A binder for the cell fate regulator YmcA had to cover a long helical surface on which leucine, valine, isoleucine and methionine side chains lay among amides and charged groups. The chemical problem was to bury the nonpolar patches without cutting their polar neighbours off from water or another partner. All structures and changes in binding described here were computed, not measured in the laboratory.

The target sequence was: MNKPYSTEDILAKTKIIAEHLSSAEQVRFYRQAEAKISANQKVQRLVDEIKKLQKESVNLQHFQKHEAYKQNEAKIDRLQAELNSIPVVQEFRQSQEEVNDFLQLMVNLMSKRVADEAERHPEPREQE

The starting design, a helical minibinder of 84 residues, was: MSEEEELEKEMEELAKNLSPSERETLRPLYVLMKIIGKMKLGKEEKEYYKERMKDLIEDVEPYHKNPEMVKMLKKIYDFFFGKQ

Structure prediction before any mutation:
């Protein structure tokens, strides 16, 4: 029977796995795209304006200002279309989809391994 | 000492009461949660991962053979999702 790994050995292996997960193409793509979009002042200005108009729309609807509400929503739609036409925004949305698909798969796989392990009878411990 | 460093130390202490097999299966999940927690994913995506961890804990808790394994899962969940 093989000797059990020490706590230090196990931590070293999980750090290697973490480095592989962190260097996954989907994770790296997301991080790069997020950095580009966060540094883009045109994108940030558009996002801020859309948020401002969305708050105005809530008030306009609450006070039953229906024509002003429609005009405000139309302006939001035009700004969202402008935002979505920016290549770095398109890249970021694609990166979100790809990394989310990857992470959901990994979470499902790791969760299954944990659940399977939890249902086993414990192996004898070899401390020291 | 940062909150993450405190969690790492606490995880190391709890790991002393786990079999090597239990430690090997839990560590990648913990690392995966660390990666997810550092991303600026949308609220809907983060809620998905929160619910998956909650479901895992609920699946494991009635059948666990070592209460320390369940304790570690709950610690991971609370650290990454319990502060919202």
């Amino acid at each position: 029977m093989n000797k059990p790994y020490s706590t230090e050995d196990i931590l070293a292996k999980t750090k290697i796995i973490a480095e592989h997960l962190s260097s996954a193409e989907q994770v790296r793509f997301y991080r790069q795209a997020e950095a580009k979009i966060s540094a883009n002042q045109k994108v940030q200005r558009l996002v801020d304006e859309i948020k401002k108009l969305q708050k105005e729309s809530v008030n306009l609807q609450h006070f039953q200002k229906h024509e002003a509400y429609k005009q405000n929503e139309a302006k939001i739609d035009r700004l969202q279309a402008e935002l979505n036409s920016i290549p770095v925004v398109q890249e970021f949305r694609q990166s979100q989809e790809e990394v989310n698909d990857f992470l959901q798969l990994m979470v499902n796989l790791m969760s299954k391994r944990v659940a399977d392990e939890a249902e086993r009878h414990p192996e004898p411990r070899e401390q020291e | 000492m940062s909150e993450e460093e405190e969690l790492e130390k606490e995880m190391e202490e709890l790991a002393k009461n786990l079999s090597p097999s239990e430690r090997e299966t839990l560590r990648p999940l913990y690392v995966l949660m660390k990666i997810i927690g550092k991303m600026k994913l949308g609220k809907e995506e983060k809620e998905y991962y929160k619910e998956r961890m909650k479901d895992l804990i609920e699946d494991v808790e009635p059948y666990h053979k070592n209460p320390e394994m369940v304790k570690m899962l709950k610690k991971i969940y609370d650290f990454f999702f319990g502060k919202q």

The binder's second helix lay against target I17, L21, L103, M106 and M110. The following loop reached target Y30 and E34, and the third helix ran along the target from N100 to V114. Every replacement below was made in the binder.

## Variant 1: E6->K/Y49->L/Y63->E

Y49, in the third helix, hydrogen-bonded to target N100 and rested against L103, Q104 and V107. E6, in the first helix, had no steady contact, and loop residue Y63 grazed target A118. With these replacements, the binder was predicted to bind far less tightly than the starting design, which was retained. No reliable binding arrangement emerged. The loss of tyrosine's contacts at position 49 was a plausible cause, but the three changes could not be separated.

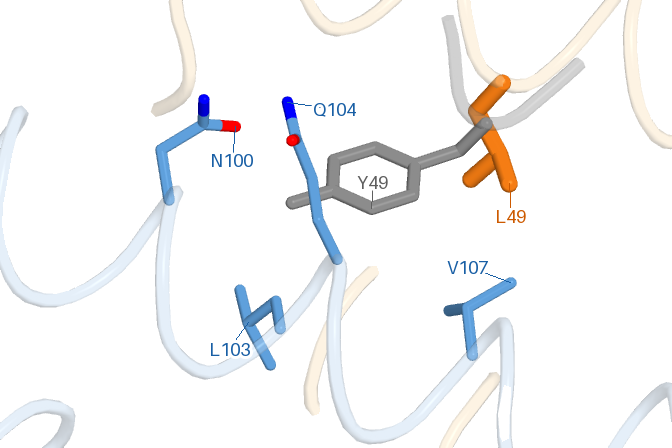
Y49->L is overlaid on the earlier pose near target N100, L103, Q104 and V107, with the old side chain gray, the new one orange and target residues blue. Only one of the repeated predictions is pictured each time, with dashes for its possible hydrogen bonds; the text counts only contacts that most of the models share.

## Variant 2: L26->W

L26, in the second helix, made no consistent contact with the target. In the prediction, the L26->W variant performed far worse than the starting design and was dropped. It could not be placed on the target with confidence. The bulky indole may have crowded the interface or disturbed the binder's own packing.

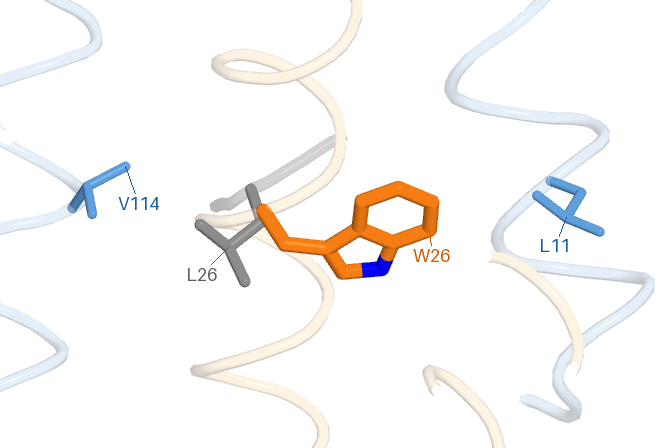
L26->W is overlaid on the earlier pose near target L11 and V114.

## Variant 3: E12->H

E12, in the first helix, also lacked a steady partner. Predicted engagement of the target by the E12->H variant was essentially unchanged, and the replacement was not kept. Histidine found no partner either, which probably explained the indifference.

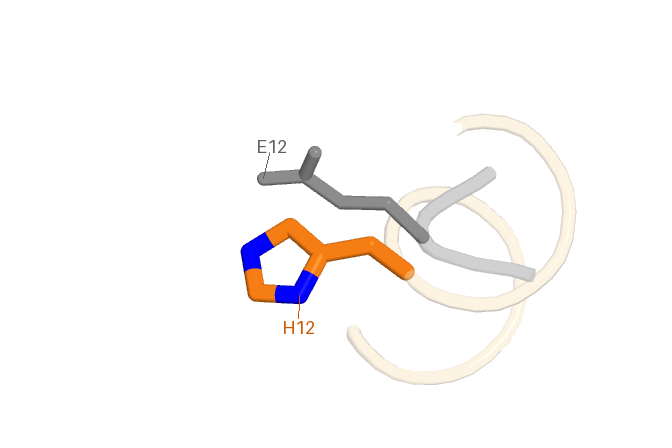
E12->H is shown with the old binder laid onto the new pose and no target residue close enough to draw.

## Variant 4: E45->N

E45, in the third helix, brushed target N100. With E45->N in place, the target was predicted to be engaged better, and this became the best design so far. Asparagine touched N100 just as lightly, so the contacts did not explain the gain. Removing a negative charge near the target's acidic E97 may have helped.

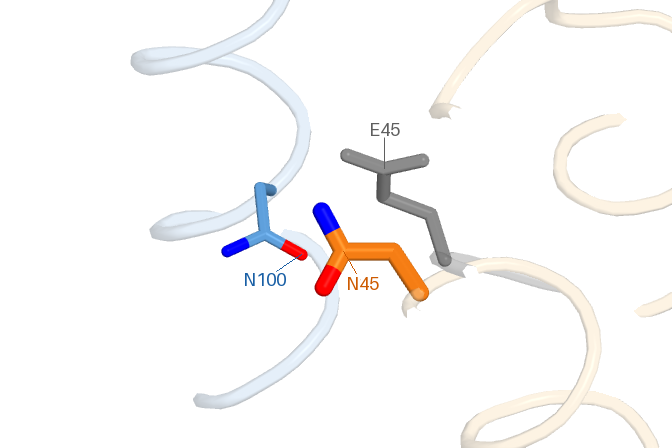
E45->N is shown beside target N100.

## Variant 5: L41->A

L41, in the loop after the second helix, lightly touched target Q96, V99 and L103. Edited by L41->A, the binder was expected to bind far less strongly than the best design so far, and leucine stayed. The variant had no dependable placement. Such light contacts hardly accounted for the loss, so leucine may also have supported the loop's shape.

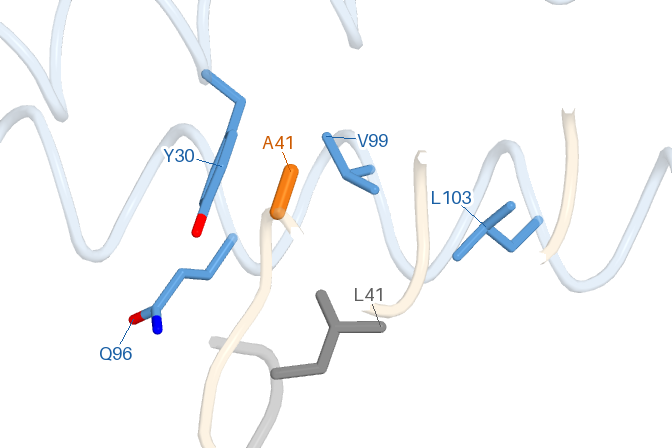
L41->A is overlaid on the earlier pose near target Y30, Q96, V99 and L103.

## Variant 6: I35->M

I35, late in the second helix, lay against target L21 and L103. The I35->M replacement enhanced predicted affinity and was carried forward with E45->N. Methionine kept the contact with target L21 and met V27 in place of L103. Its longer, unbranched side chain probably fitted this nonpolar patch more easily.

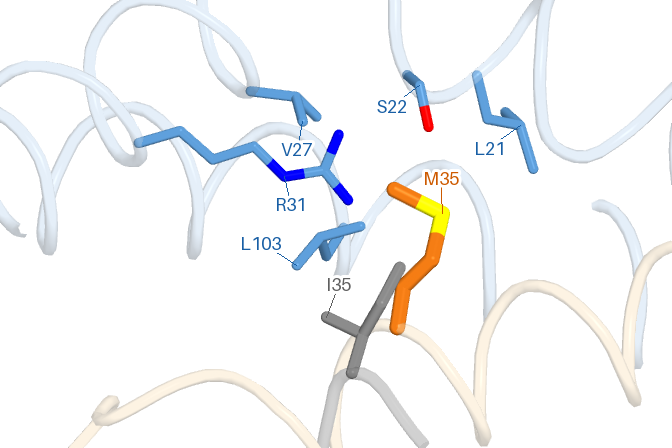
I35->M is shown among target L21, S22, V27, R31 and L103.

## Variant 7: T25->I/L29->F/M69->L

In the second helix, T25 contacted target R113, V114 and E117, and L29 contacted target M110. M69, in the fourth helix, met target E117 and A118. With all three replaced, the binder was predicted to bind about as tightly as the best design so far, which was retained.

The binder shifted, leaving I25 and F29 only skimming target M110 and L69 without a steady partner. Binder L41 gained contacts with target N100 and L103, while binder E22, L26 and M33 lost contacts. The gains and losses may have offset one another.

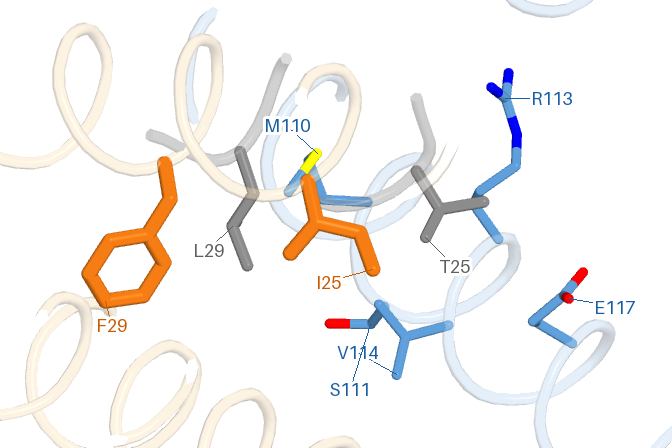
T25->I/L29->F is shown near target M110, S111, R113, V114 and E117.

## Variant 8: Y49->L

Binder Y49 now hydrogen-bonded to the side chain of target N100 and the backbone of N100 and Q104, while lying against L103, Q104 and V107. The Y49->L variant was computed to perform far worse than the best design so far and was discarded. Leucine still touched target Q104 and V107 but made no hydrogen bonds. New contacts from binder L41 to target L103 and from binder N45 to target Q104 did not compensate. Tyrosine probably suited the site because it combined a broad ring with a hydroxyl, and its loss may have been enough to explain variant 1.

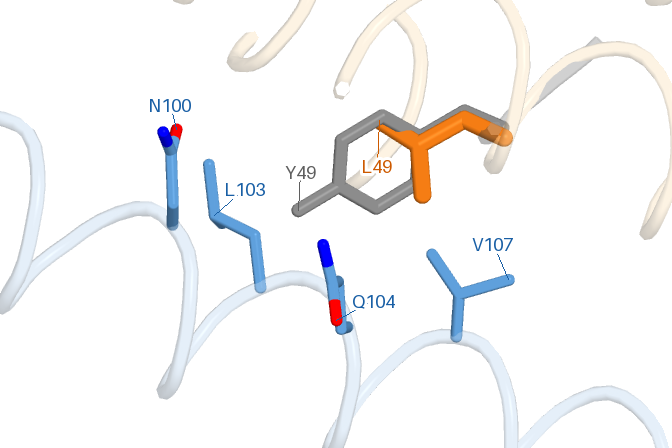
Y49->L is shown against target N100, L103, Q104 and V107.

## Variant 9: M39->V

Loop residue M39 nestled among target V27, Y30, V99 and L103. Predicted engagement by the M39->V variant waned sharply, and methionine was kept. No trustworthy arrangement of the complex was found. Short, branched valine probably could not reach across this hydrophobic pocket.

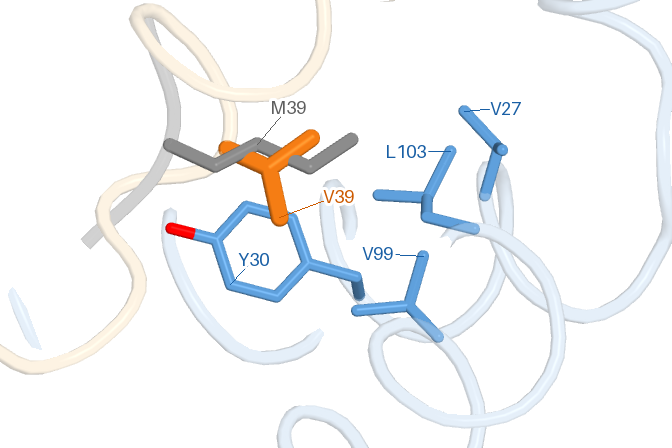
M39->V is overlaid on the earlier pose near target V27, Y30, V99 and L103.

## Variant 10: E12->M/R27->K/M39->V

Binder E12 grazed target T7, R27 in the second helix lay against target T14, and M39 occupied its pocket. With these replacements in place, modelled engagement was far worse than for the best design so far, and none was adopted. The binder again lacked a reliable placement. M39->V alone had done similar harm, and the other two changes evidently did not rescue it.

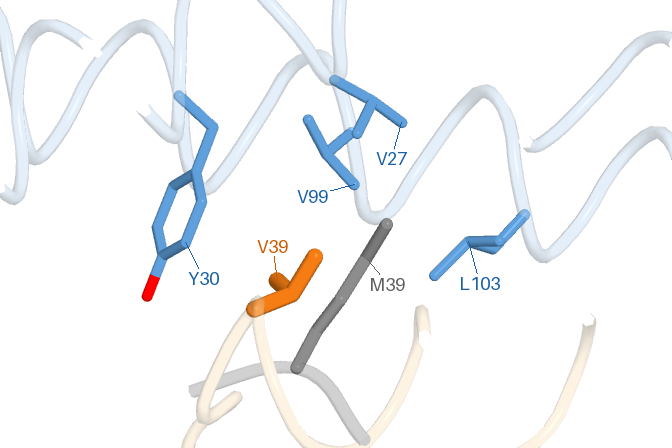
M39->V is shown with target V27, Y30, V99 and L103.

## Variant 11: R23->Q/R27->A/Y63->R

R23 and R27, in the second helix, touched target I10 and T14 respectively, while loop residue Y63 rested on target E119. Edited at these three positions, the binder was predicted to bind more strongly, and it became the best design so far.

Q23 kept the contact with target I10 and added a hydrogen bond to its backbone. A27 lightly touched target K13, T14 and I17, and R63 formed a salt bridge with target E119. The binder's first helix gained contacts with target T7, I10 and L11, although binder L29 loosened from target M110. Charge pairing and a closer approach after the removal of two long arginines could both have contributed, but no replacement was tested alone.

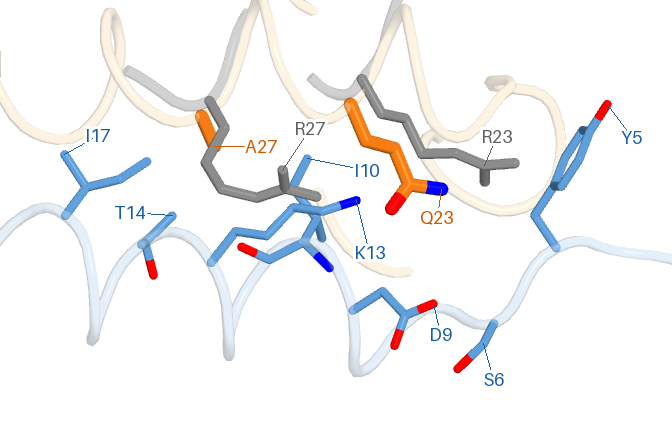
R23->Q/R27->A is shown near target Y5, I10, K13, T14 and I17.

## Variant 12: E12->P/S19->F/L32->P

Binder E12 now contacted target T7 and L11, and loop residue S19 contacted target Y5. L32, in the second helix, sat among target L21, M106, V107 and M110. The combined replacements reduced predicted affinity and were rejected. P12 kept both partners, F19 moved to target H121, and P32 retained only target L21. Binder M35 also lost target V27. Lost nonpolar packing and prolines within two helices were plausible causes, though their shares were unknown.

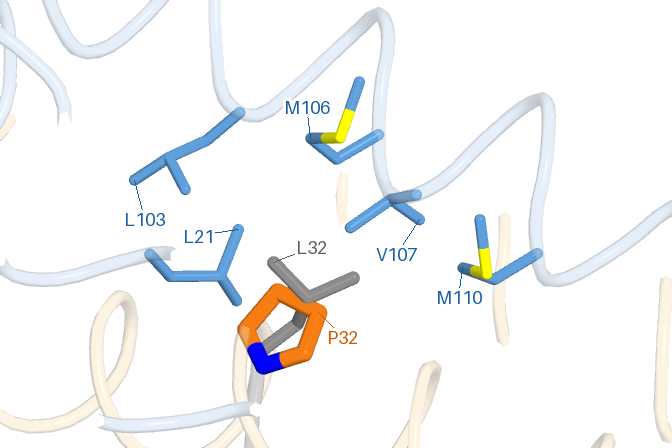
L32->P is shown among target L21, L103, M106, V107 and M110.

## Variant 13: N45->R

Binder N45 by now lay against target N100 and hydrogen-bonded to it. With N45->R, the binder was predicted to bind about as tightly, so asparagine remained. Arginine touched target Q96 and N100 without the hydrogen bond. This suggested that the earlier gain came from removing glutamate more than from any particular property of asparagine.

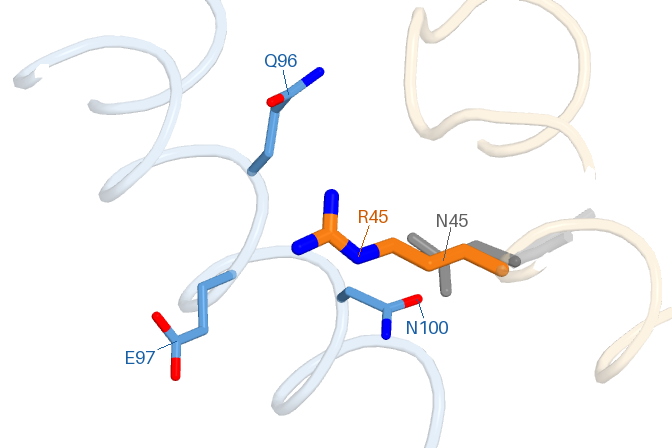
N45->R is shown beside target Q96, E97 and N100.

## Variant 14: L56->R

L56, in the third helix, covered target S111, V114 and A115. The L56->R variant was predicted to perform worse than the best design so far and was set aside. Arginine hydrogen-bonded to the side chain and backbone of target S111 and still touched A115, but lost V114. The new bonds probably did not repay the cost of placing a charge on a largely nonpolar patch.

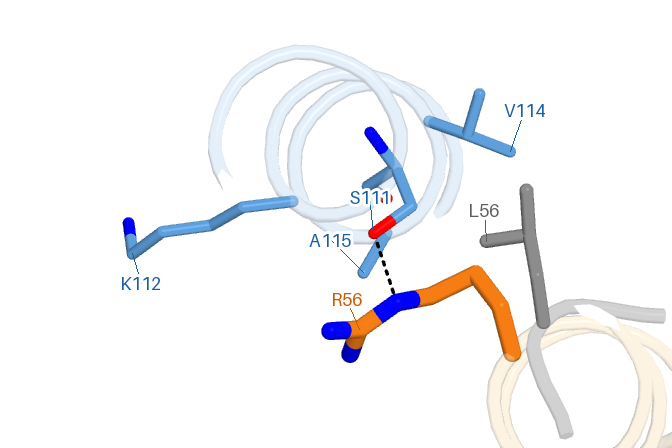
L56->R is shown against target S111, K112, V114 and A115.

## Variant 15: E12->L/L29->N/Y30->E

Binder E12 touched target T7 and L11. In the second helix, L29 skimmed target V107, M110, S111 and V114, and Y30 grazed target T14. Computed engagement by this variant fell steeply, and it was not pursued. No convincing binding arrangement remained. Polar groups at binder positions 29 and 30 may have disrupted packing within the binder or at the interface, but no single change could be blamed.

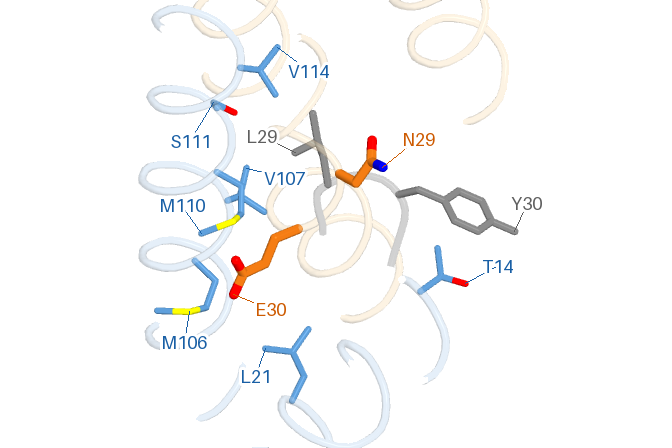
L29->N/Y30->E is overlaid on the earlier pose near target T14, V107, M110, S111 and V114.

## Variant 16: K65->L

K65, in the loop before the fourth helix, formed a salt bridge with target E117 and touched P122. With K65->L in place, the target was predicted to be engaged worse than by the best design so far, and lysine stayed. Leucine only brushed target E123, and the binder shifted, losing first-helix contacts with target T7, I10 and L11 while gaining others. The salt bridge had probably helped hold the binder in register.

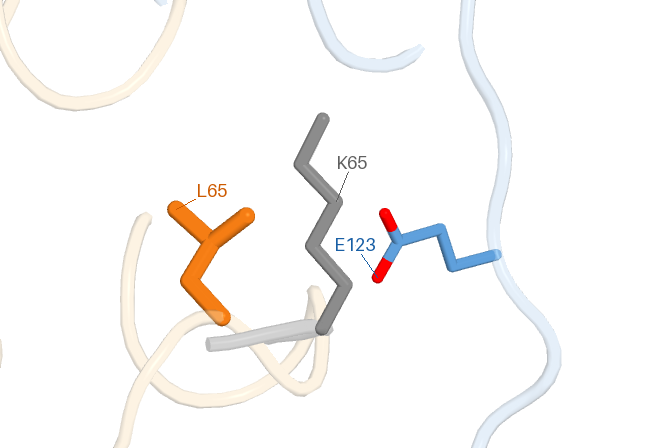
K65->L is shown near target E123, with the old binder laid onto the new pose.

## Variant 17: L18->M

L18, in the loop after the first helix, made glancing contact with target Y5. Edited by L18->M, the binder was expected to bind about as strongly, and the replacement was not kept. Methionine had no steady target partner, and contacts elsewhere were both gained and lost. The position probably contributed little directly to the interface.

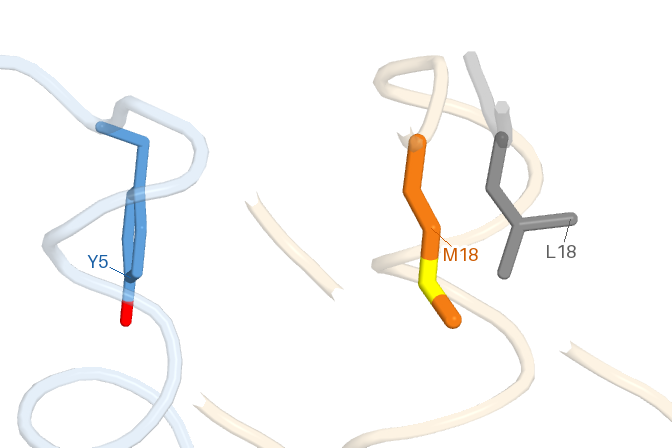
L18->M is shown near target Y5.

## The resulting design

The best design overall was variant 11, which carried R23->Q/R27->A/I35->M/E45->N/Y63->R relative to the start. It was predicted to bind far better than the starting design, and its interface was modelled with confidence.

Its sequence was: MSEEEELEKEMEELAKNLSPSEQETLAPLYVLMKMIGKMKLGKENKEYYKERMKDLIEDVEPRHKNPEMVKMLKKIYDFFFGKQ

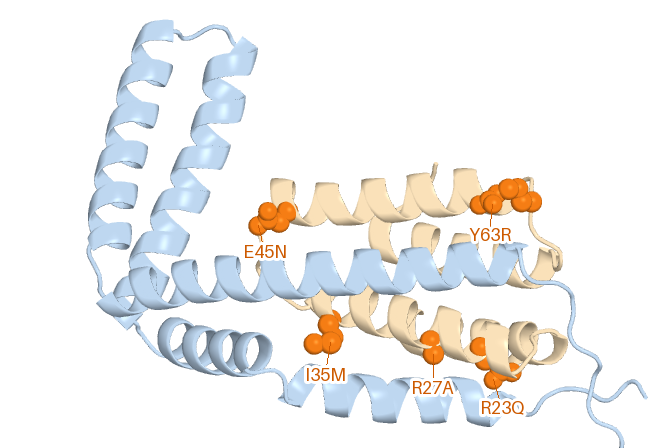
The whole final complex is shown with the target pale blue, the binder pale orange and the side chains that differ from the start as orange spheres.

The predictions favored a nonpolar centre with side chains long enough to reach their partners. In the binder, this meant methionine at 39 for target Y30, V99 and L103, methionine at 35 for target L21 and V27, and leucine at 41 and 56, and probably at 32. Tyrosine at binder position 49 supplied both packing and hydrogen bonds around target N100 and Q104.

At the edges, the predictions favored respect for the target's acidic groups: lysine at binder position 65 opposite target E117, and a neutral or positive side chain at binder position 45. Binder Q23, A27 and R63 were favored as a set, with R63 pairing with target E119. The binder changes to avoid were smaller side chains at 39, 41 or 49, tryptophan at 26, arginine at 56 and leucine at 65. On the weaker evidence of combined replacements, prolines at 12 and 32 and strongly polar residues at 29 and 30 were also disfavored.